The target is an HMA domain-containing protein from Mycobacteriaceae.

Target sequence: MSQQTFMVTGLHCQSCVRVVSGALTELPGVGAVEVDLDAEGASAVRVDTAAHLTTEQVRAALADEGDYIVVS

Starting nanobody binder, numbered sequentially along its chain: EVQLVESGGGVVQPGGSLRLSCAASGFTSIPDTMYWYRQAAGIERELIASIHSSGSTEYVDSVKGRFTISRDNSENTMYLQMNSLRAEDTGLYYCAALQFIEDTEYTVRARKYWGQGTLVTVSS

A model of the two together, with the target as the first chain:
């Protein structure tokens, strides 16, 4: 397991965080997700994963759930 | 300690049926979502069905109409009814569960737990 961090905008409340976390845990190899919510900016999304995730995999997973933008 | 234990796997002919169970224990509250994954030899584990604690379900296209996921929140057990089984359904079936842990008002952790799998073989 290694940790990757993605900065994501559009998370405005804890229900959005649950949606994003759920979507990412469905990706192969993902064991845990931790989110530091920043409702007015980019939230830090930390993913514990056995497989390297590309930014495009993360964007695709989140695009199905709403208007969440991966900025880094 | 959190445990997920699958059962119900076996050998069945094409067109047959099996019912899988996943018994969950050690959770402080019921899991938010429970999942069935399958893994055929030589390919990546794939999500096939999920069920939310509210009862809402989702399926991948390849199993829609043939598989039914259900859960009993009072027994903390999930089931997968598999009908009209095909050779391509052969594989190791895993139960998974998602638990949310809120440490502070601005930090949320989600942790996924896995069972060890139960083998389903569809052959004539």
């Amino acid at each position: 397991m290694s940790q990757q961090t993605f900065m994501v905008t559009g998370l405005h409340c804890q229900s959005c965080v649950r949606v994003v976390s759920g979507a990412l845990t469905e990706l192969p190899g993902v064991g845990a997700v931790e989110v530091d919510l920043d409702a007015e900016g980019a939230s830090a999304v930390r993913v514990d994963t056995a497989a390297h995730l590309t930014t495009e995999q993360v964007r695709a997973a989140l695009a199905d759930e709403g208007d969440y933008i991966v900025v880094s | 300690e959190v445990q997920l234990v699958e059962s119900g796997g076996g050998v069945v002919q094409p067109g047959g049926s099996l019912r899988l169970s996943c018994a969950a224990s050690g959770f402080t509250s019921i899991p938010d979502t429970m999942y069935w994954y399958r893994q055929a030899a030589g390919i990546e584990r794939e999500l096939i069905a999920s069920i939310h604690s509210s009862g809402s379900t989702e399926y991948v296209d390849s199993v829609k109409g043939r598989f039914t996921i259900s859960r009993d929140n009072s027994e903390n057990t999930m089931y997968l009814q598999m009908n009209s089984l095909r050779a391509e359904d052969t594989g190791l079936y895993y139960c998974a569960a998602l638990q949310f842990i809120e440490d502070t008002e601005y930090t949320v952790r989600a942790r996924k737990y896995w069972g060890q799998g139960t083998l389903v073989t569809v052959s004539s």

Every structure and binding effect described here is a computational prediction, not a measurement.

## Design 1

Do arginine in place of the binder's Glu58 and asparagine in place of its Tyr106 weaken or strengthen association with the target?

They are predicted to strengthen it, and this design becomes the parent, the basis for further mutations. In CDR2, Glu58 has no stable partner, whereas arginine forms a salt bridge with target Glu26. In CDR3, residue 106 keeps its backbone hydrogen bond to target Leu37. The new charge pair is the likelier explanation, though neither mutation is tested alone.

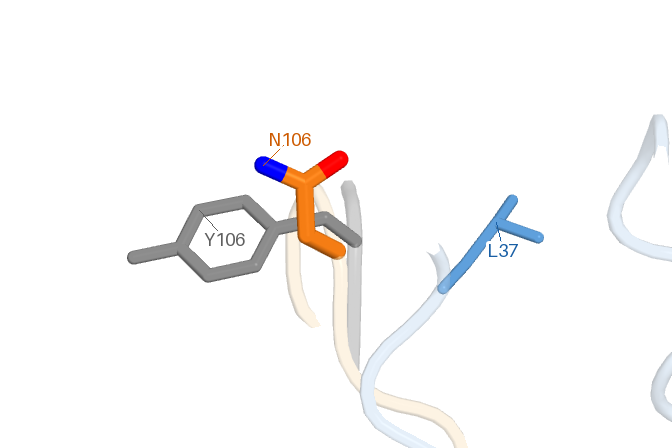
Asparagine in place of Tyr106 beside target Leu37, with the old side chain gray, the new one orange and the target blue. The close-ups each come from a single predicted structure, whose polar contacts are dashed; some don't hold up in repeat predictions, and the text doesn't count them.

## Design 2

With leucine in place of Asp103, does the binder hold the target more tightly than the parent does?

Yes, more tightly by prediction, and the mutation is kept. This CDR3 aspartate has no lasting contact in the parent, but lies near target Glu34 in the starting design. Leucine only grazes Glu34, so removing a negative charge may matter more than adding a contact. Elsewhere, binder Ala110 and Arg111 settle against target Ser21 and Ala32 respectively, while binder Thr107 leaves Glu34.

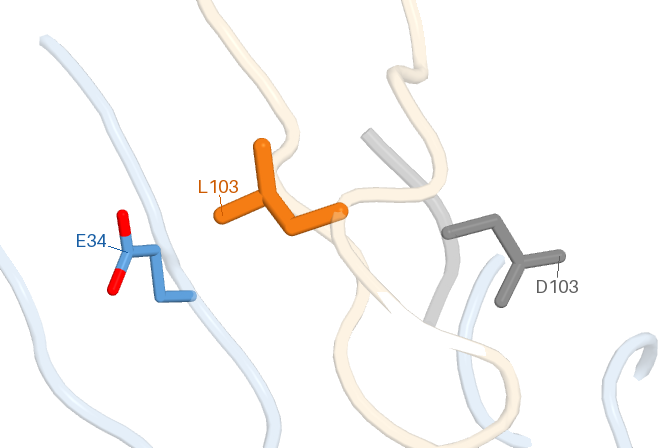
Leucine in place of Asp103 near target Glu34, with the old binder overlaid on the new pose.

## Design 3

Might leucine in place of both Thr107 and Val108 make this a weaker binder?

Not weaker; it is predicted to be stronger, and both CDR3 mutations carry forward. Residue 107 trades a hydrogen bond to target Asp36 for packing against Glu34 and Asp36. Residue 108 retains its backbone bond to target Val35 and contact with Val17, and now also reaches Arg18. Longer nonpolar side chains plausibly cover more surface, but this comparison cannot divide the credit.

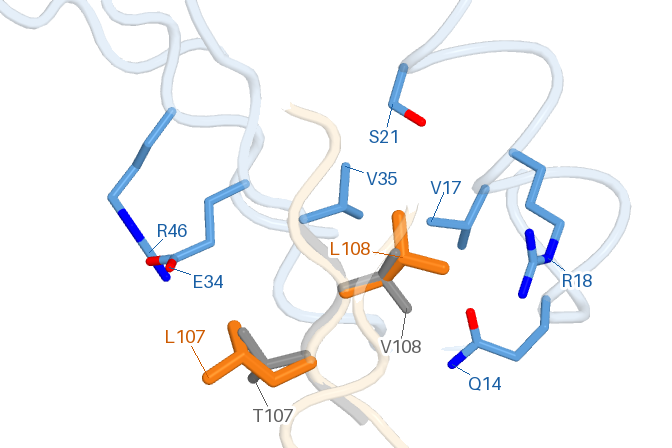
Leucine in place of Thr107 and Val108, with target residues including Val17, Arg18, Glu34 and Val35.

## Design 4

Do leucine in place of Glu102 and aspartate in place of Arg111 weaken or strengthen the association?

They strengthen the modelled association, giving a new parent. Within CDR3, residue 102 gives up a salt bridge with target Arg18 and rests against Gln14. Arg111 lies against target Ala32, whereas aspartate only brushes Gly31 and Ala32. Binder Arg109 gains a salt bridge with target Asp48. The new contacts may outweigh those lost, with either mutation responsible.

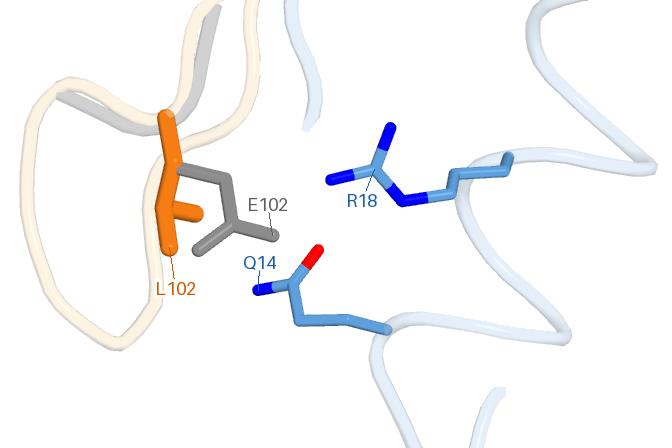
Leucine in place of Glu102, with target Gln14 and Arg18.

## Design 5

Does leucine in place of Lys112 give tighter binding than the parent's?

Yes, computed binding is tighter, and this design becomes the parent. The CDR3 lysine touches target Thr25 and hydrogen-bonds to its backbone. Leucine loses both contacts, but keeps the backbone bond to target Gly31 and also nestles against that residue. Glycine leaves its backbone exposed, which may suit a nonpolar neighbour that is less costly to remove from water than lysine.

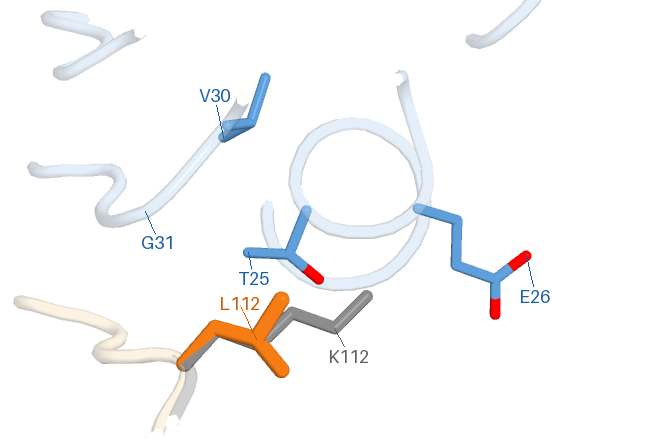
Leucine in place of Lys112, with target Thr25, Glu26, Val30 and Gly31.

## Design 6

Would alanine in place of Ser56 make the binder weaker?

Not weaker, just equivalent in the prediction, so the parent stays. Neither side chain at this CDR2 position holds a target contact, so the hydroxyl appears dispensable.

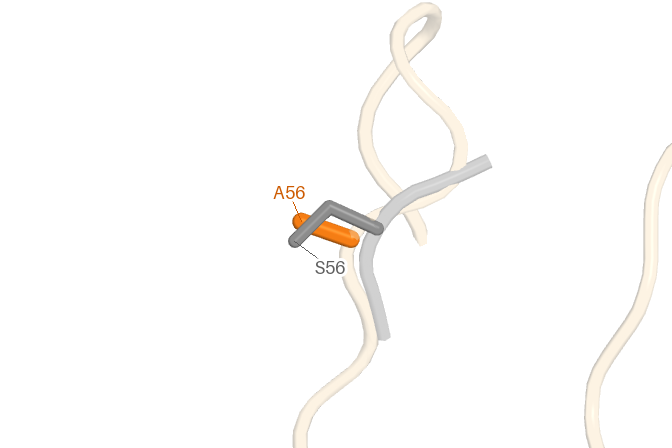
Alanine in place of Ser56, with no target residue close enough to draw.

## Design 7

Does serine in place of both Phe100 and Ala110 weaken or strengthen the association?

It is predicted to do neither, and the parent is retained. In CDR3, residue 100 loses most of its contact with target Arg18, while residue 110 keeps its backbone bond to target Val33. Binder Asp32 gains a salt bridge with Arg18, and binder Arg109 packs against target Glu34, perhaps compensating for the missing ring.

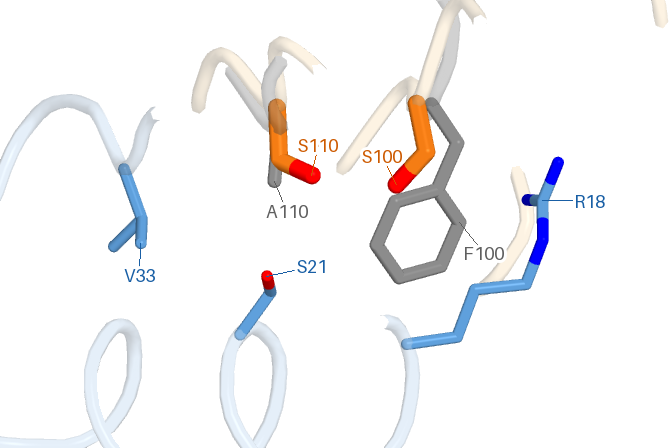
Serine in place of Phe100 and Ala110, with target Arg18, Ser21 and Val33.

## Design 8

With proline in place of Glu105 and threonine in place of Leu107, is binding tighter than the parent's?

No, it is modelled as just as tight, and neither mutation is kept. Proline preserves the hydrogen bond from the CDR3 backbone to target Gln14, which evidently does not need glutamate's side chain. Threonine still touches target Glu34 and swaps packing against Asp36 for a hydrogen bond.

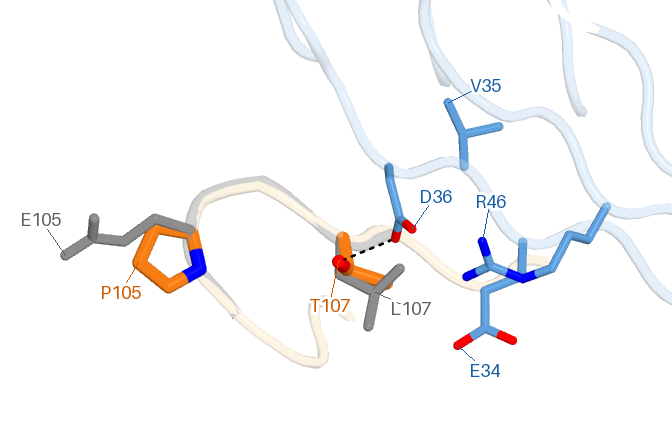
Proline in place of Glu105 and threonine in place of Leu107, with target Glu34, Val35, Asp36 and Arg46.

## Design 9

Might threonine in place of Leu107, on its own, make a weaker binder?

No, predicted binding is equivalent, and the parent stands. Threonine again touches target Glu34 and hydrogen-bonds to Asp36, while binder Leu103 lies more fully against Glu34. This polar patch seems to accept either side chain, which suggests that Leu108 supplies the gain in design 3.

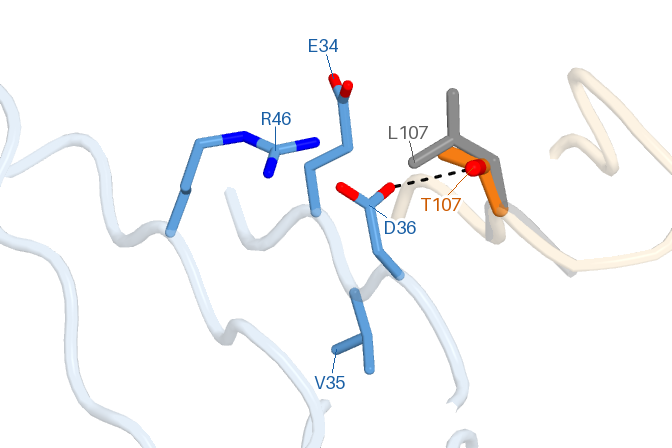
Threonine in place of Leu107, with target Glu34, Val35, Asp36 and Arg46.

## Design 10

Does aspartate in place of Ser53 weaken or strengthen the association?

Neither, by computation, so serine stays. This CDR2 position has no persistent target contact before or after, and the added charge probably sits too far away to matter.

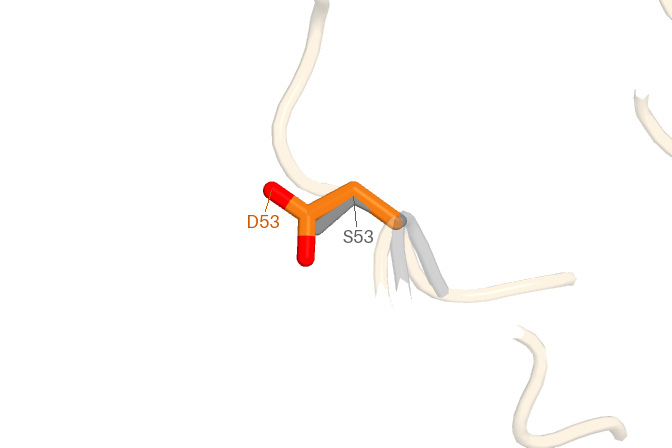
Aspartate in place of Ser53, with no target residue close enough to draw.

## Design 11

Do alanine in place of Ser56 and threonine in place of Leu107 together tighten binding?

No, expected binding is about as tight, and the parent is unchanged. Residue 56 remains out of contact, and threonine repeats its interactions with target Glu34 and Asp36. These individually neutral mutations are also neutral in combination.

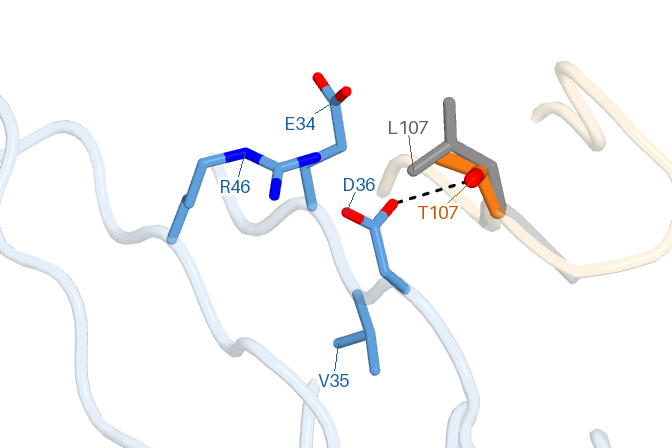
Threonine in place of Leu107 beside target Glu34, Val35, Asp36 and Arg46.

## Design 12

Would histidine in place of Asn106 and arginine in place of Leu108 make the binder weaker?

Yes, far weaker in the prediction, and both are discarded. The backbone bonds to target Leu37 and Val35 survive. Arginine still touches target Val17 and hydrogen-bonds to Gln14, but brings its positive charge beside target Arg18, while binder Glu105 loses its bond to Gln14. Repulsion where leucine had packed is a plausible cause, although histidine may contribute.

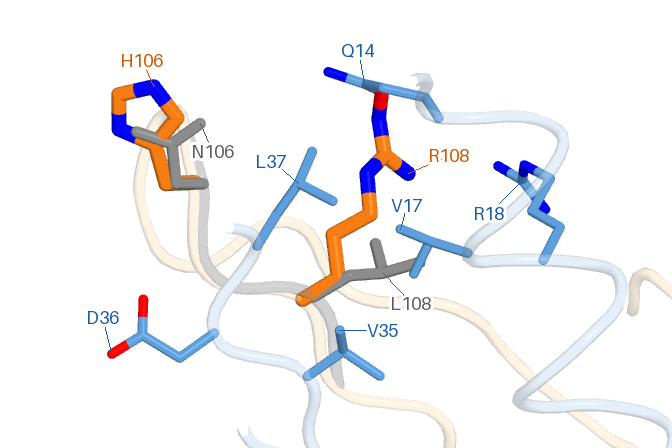
Histidine in place of Asn106 and arginine in place of Leu108, with target residues including Gln14, Val17, Arg18 and Leu37.

## Design 13

Do leucine in place of Glu105 and valine in place of Ala110 weaken or strengthen the association?

They weaken the predicted association, so the parent stays. Both positions keep their backbone hydrogen bonds, and valine adds contacts with target Ser21, Thr25 and Val33. Binder Asp32 and Tyr35 also gain polar interactions with target Arg18 and Glu26 respectively. These gains do not explain the loss. Branched valine may crowd the space between the target's helix and strand, but its effect is not isolated.

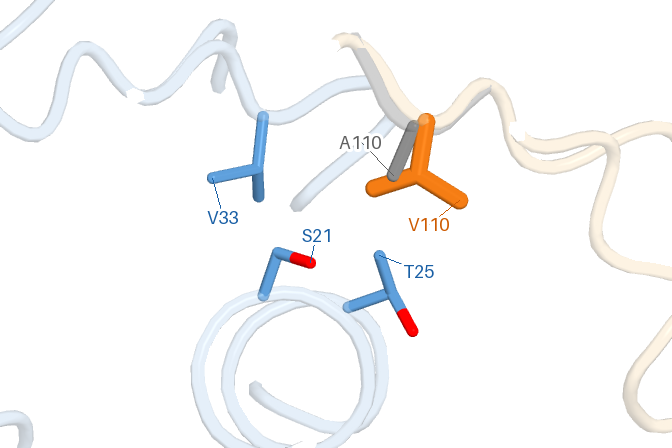
Valine in place of Ala110, with target Ser21, Thr25 and Val33.

## Design 14

With proline in place of Thr28, does the binder hold more tightly than the parent?

No, just as tightly in the model, and threonine is retained. Neither residue engages the target from this CDR1 position, which seems to tolerate a more constrained backbone.

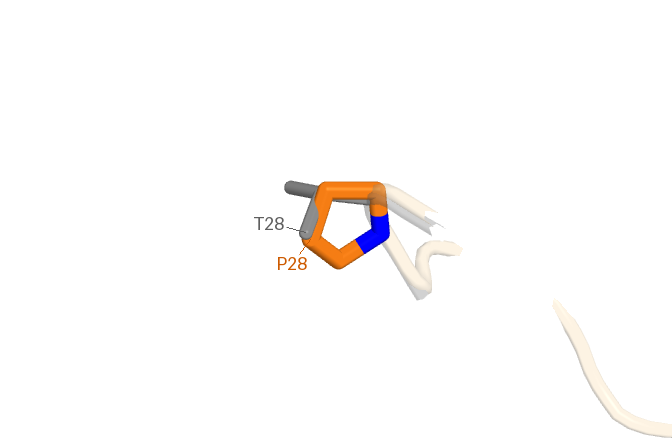
Proline in place of Thr28, with no target residue close enough to draw.

## Design 15

Might tyrosine in place of Leu98 and isoleucine in place of Asn106 make a weaker binder?

Yes, a much weaker one by prediction, and neither is adopted. In CDR3, residue 98 shifts from target Thr25 to Gly22, while isoleucine keeps the backbone bond to target Leu37. Binder Leu108 loses contact with target Arg18, although binder Asp32, Tyr35 and Phe100 gain interactions. The bulky tyrosine may shift the binder along the helix, or isoleucine may strain the loop.

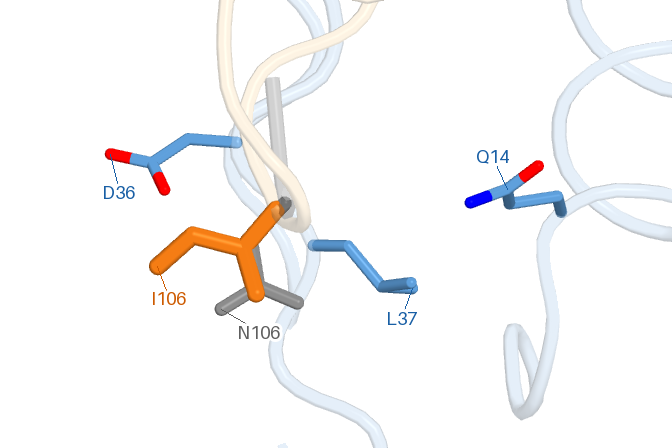
Isoleucine in place of Asn106, with target Gln14, Asp36 and Leu37.

## Design 16

Do serine in place of Leu102 and tryptophan in place of Ala110 weaken or strengthen the association?

They greatly weaken the computed association and are dropped. Serine retains little of leucine's contact with target Gln14. Tryptophan keeps the backbone bond to target Val33 and presses against Val17, Arg18 and Ser21, while binder Leu108 moves from Arg18 to Gln14. The large ring may displace Leu108, though lost packing at 102 could also matter.

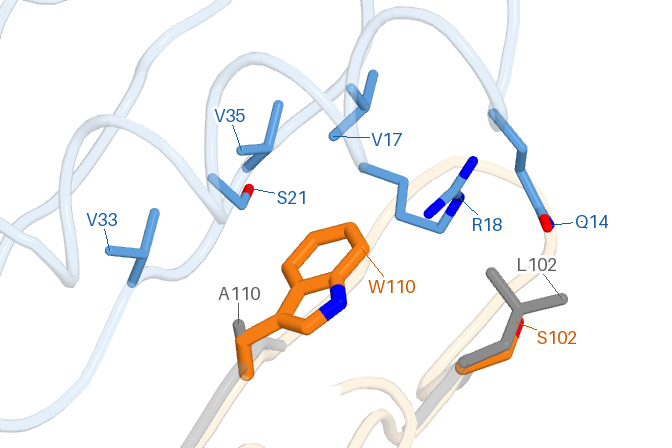
Serine in place of Leu102 and tryptophan in place of Ala110, with target residues including Gln14, Val17, Arg18 and Ser21.

## Design 17

With glutamate in place of Phe100 and histidine in place of Leu107, is binding tighter than the parent's?

No, it is predicted to be far less tight, and the parent stands. Glutamate stays against target Arg18, adding a salt bridge to it and a hydrogen bond to Ser21. Histidine touches target Asp36 but loses Glu34, which both leucine and threonine reach in this parent. That loss, or the cost of partly burying glutamate, may outweigh the new bonds.

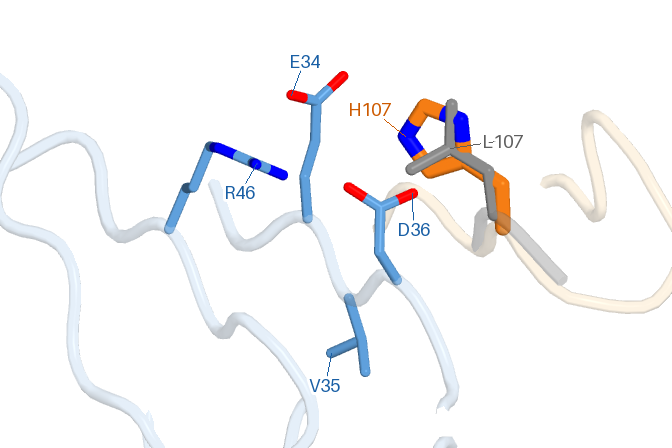
Histidine in place of Leu107, with target Glu34, Val35, Asp36 and Arg46.

## What this target wants

The best overall is design 5, with a confidently modelled interface and far stronger predicted binding than the starting design.

Final sequence: EVQLVESGGGVVQPGGSLRLSCAASGFTSIPDTMYWYRQAAGIERELIASIHSSGSTRYVDSVKGRFTISRDNSENTMYLQMNSLRAEDTGLYYCAALQFILLTENLLRADLYWGQGTLVTVSS

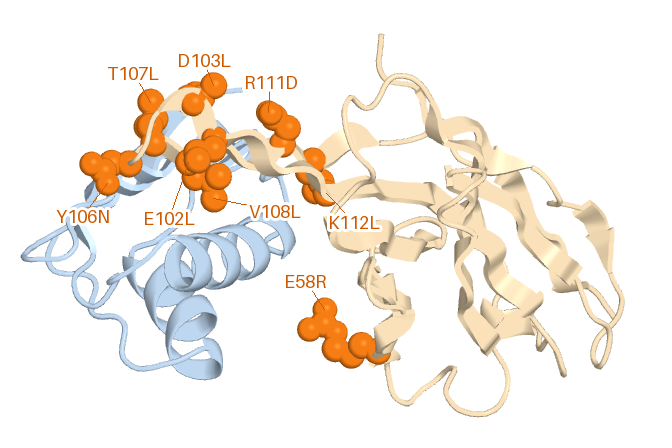
The final complex, with the target pale blue, the binder pale orange and side chains that differ from the start as orange spheres.

The predictions favor a CDR3 that pairs with the target's strand, with backbone bonds from binder positions 106, 108, 110 and 112 to target Leu37, Val35, Val33 and Gly31 respectively. They favor leucine at 108 against target Val17 and Arg18, at 112 against Gly31, and in place of aspartate at 103. Binder Leu98, Phe100 and Leu102 cover the target's helix, and either leucine or threonine serves at 107.

The favored designs also match acidic target residues with arginine: binder Arg58 meets Glu26, alongside binder Tyr35 and Leu47, and binder Arg109 meets Glu34 and Asp48. The mutations tried at binder positions 28, 53 and 56 make little predicted difference.

What to avoid is less certain, because every loss involves paired mutations. The predictions lean toward keeping binder position 110 small, and against positive charge at 108, tyrosine at 98 with isoleucine at 106, and glutamate at 100 with histidine at 107, even when such mutations add contacts.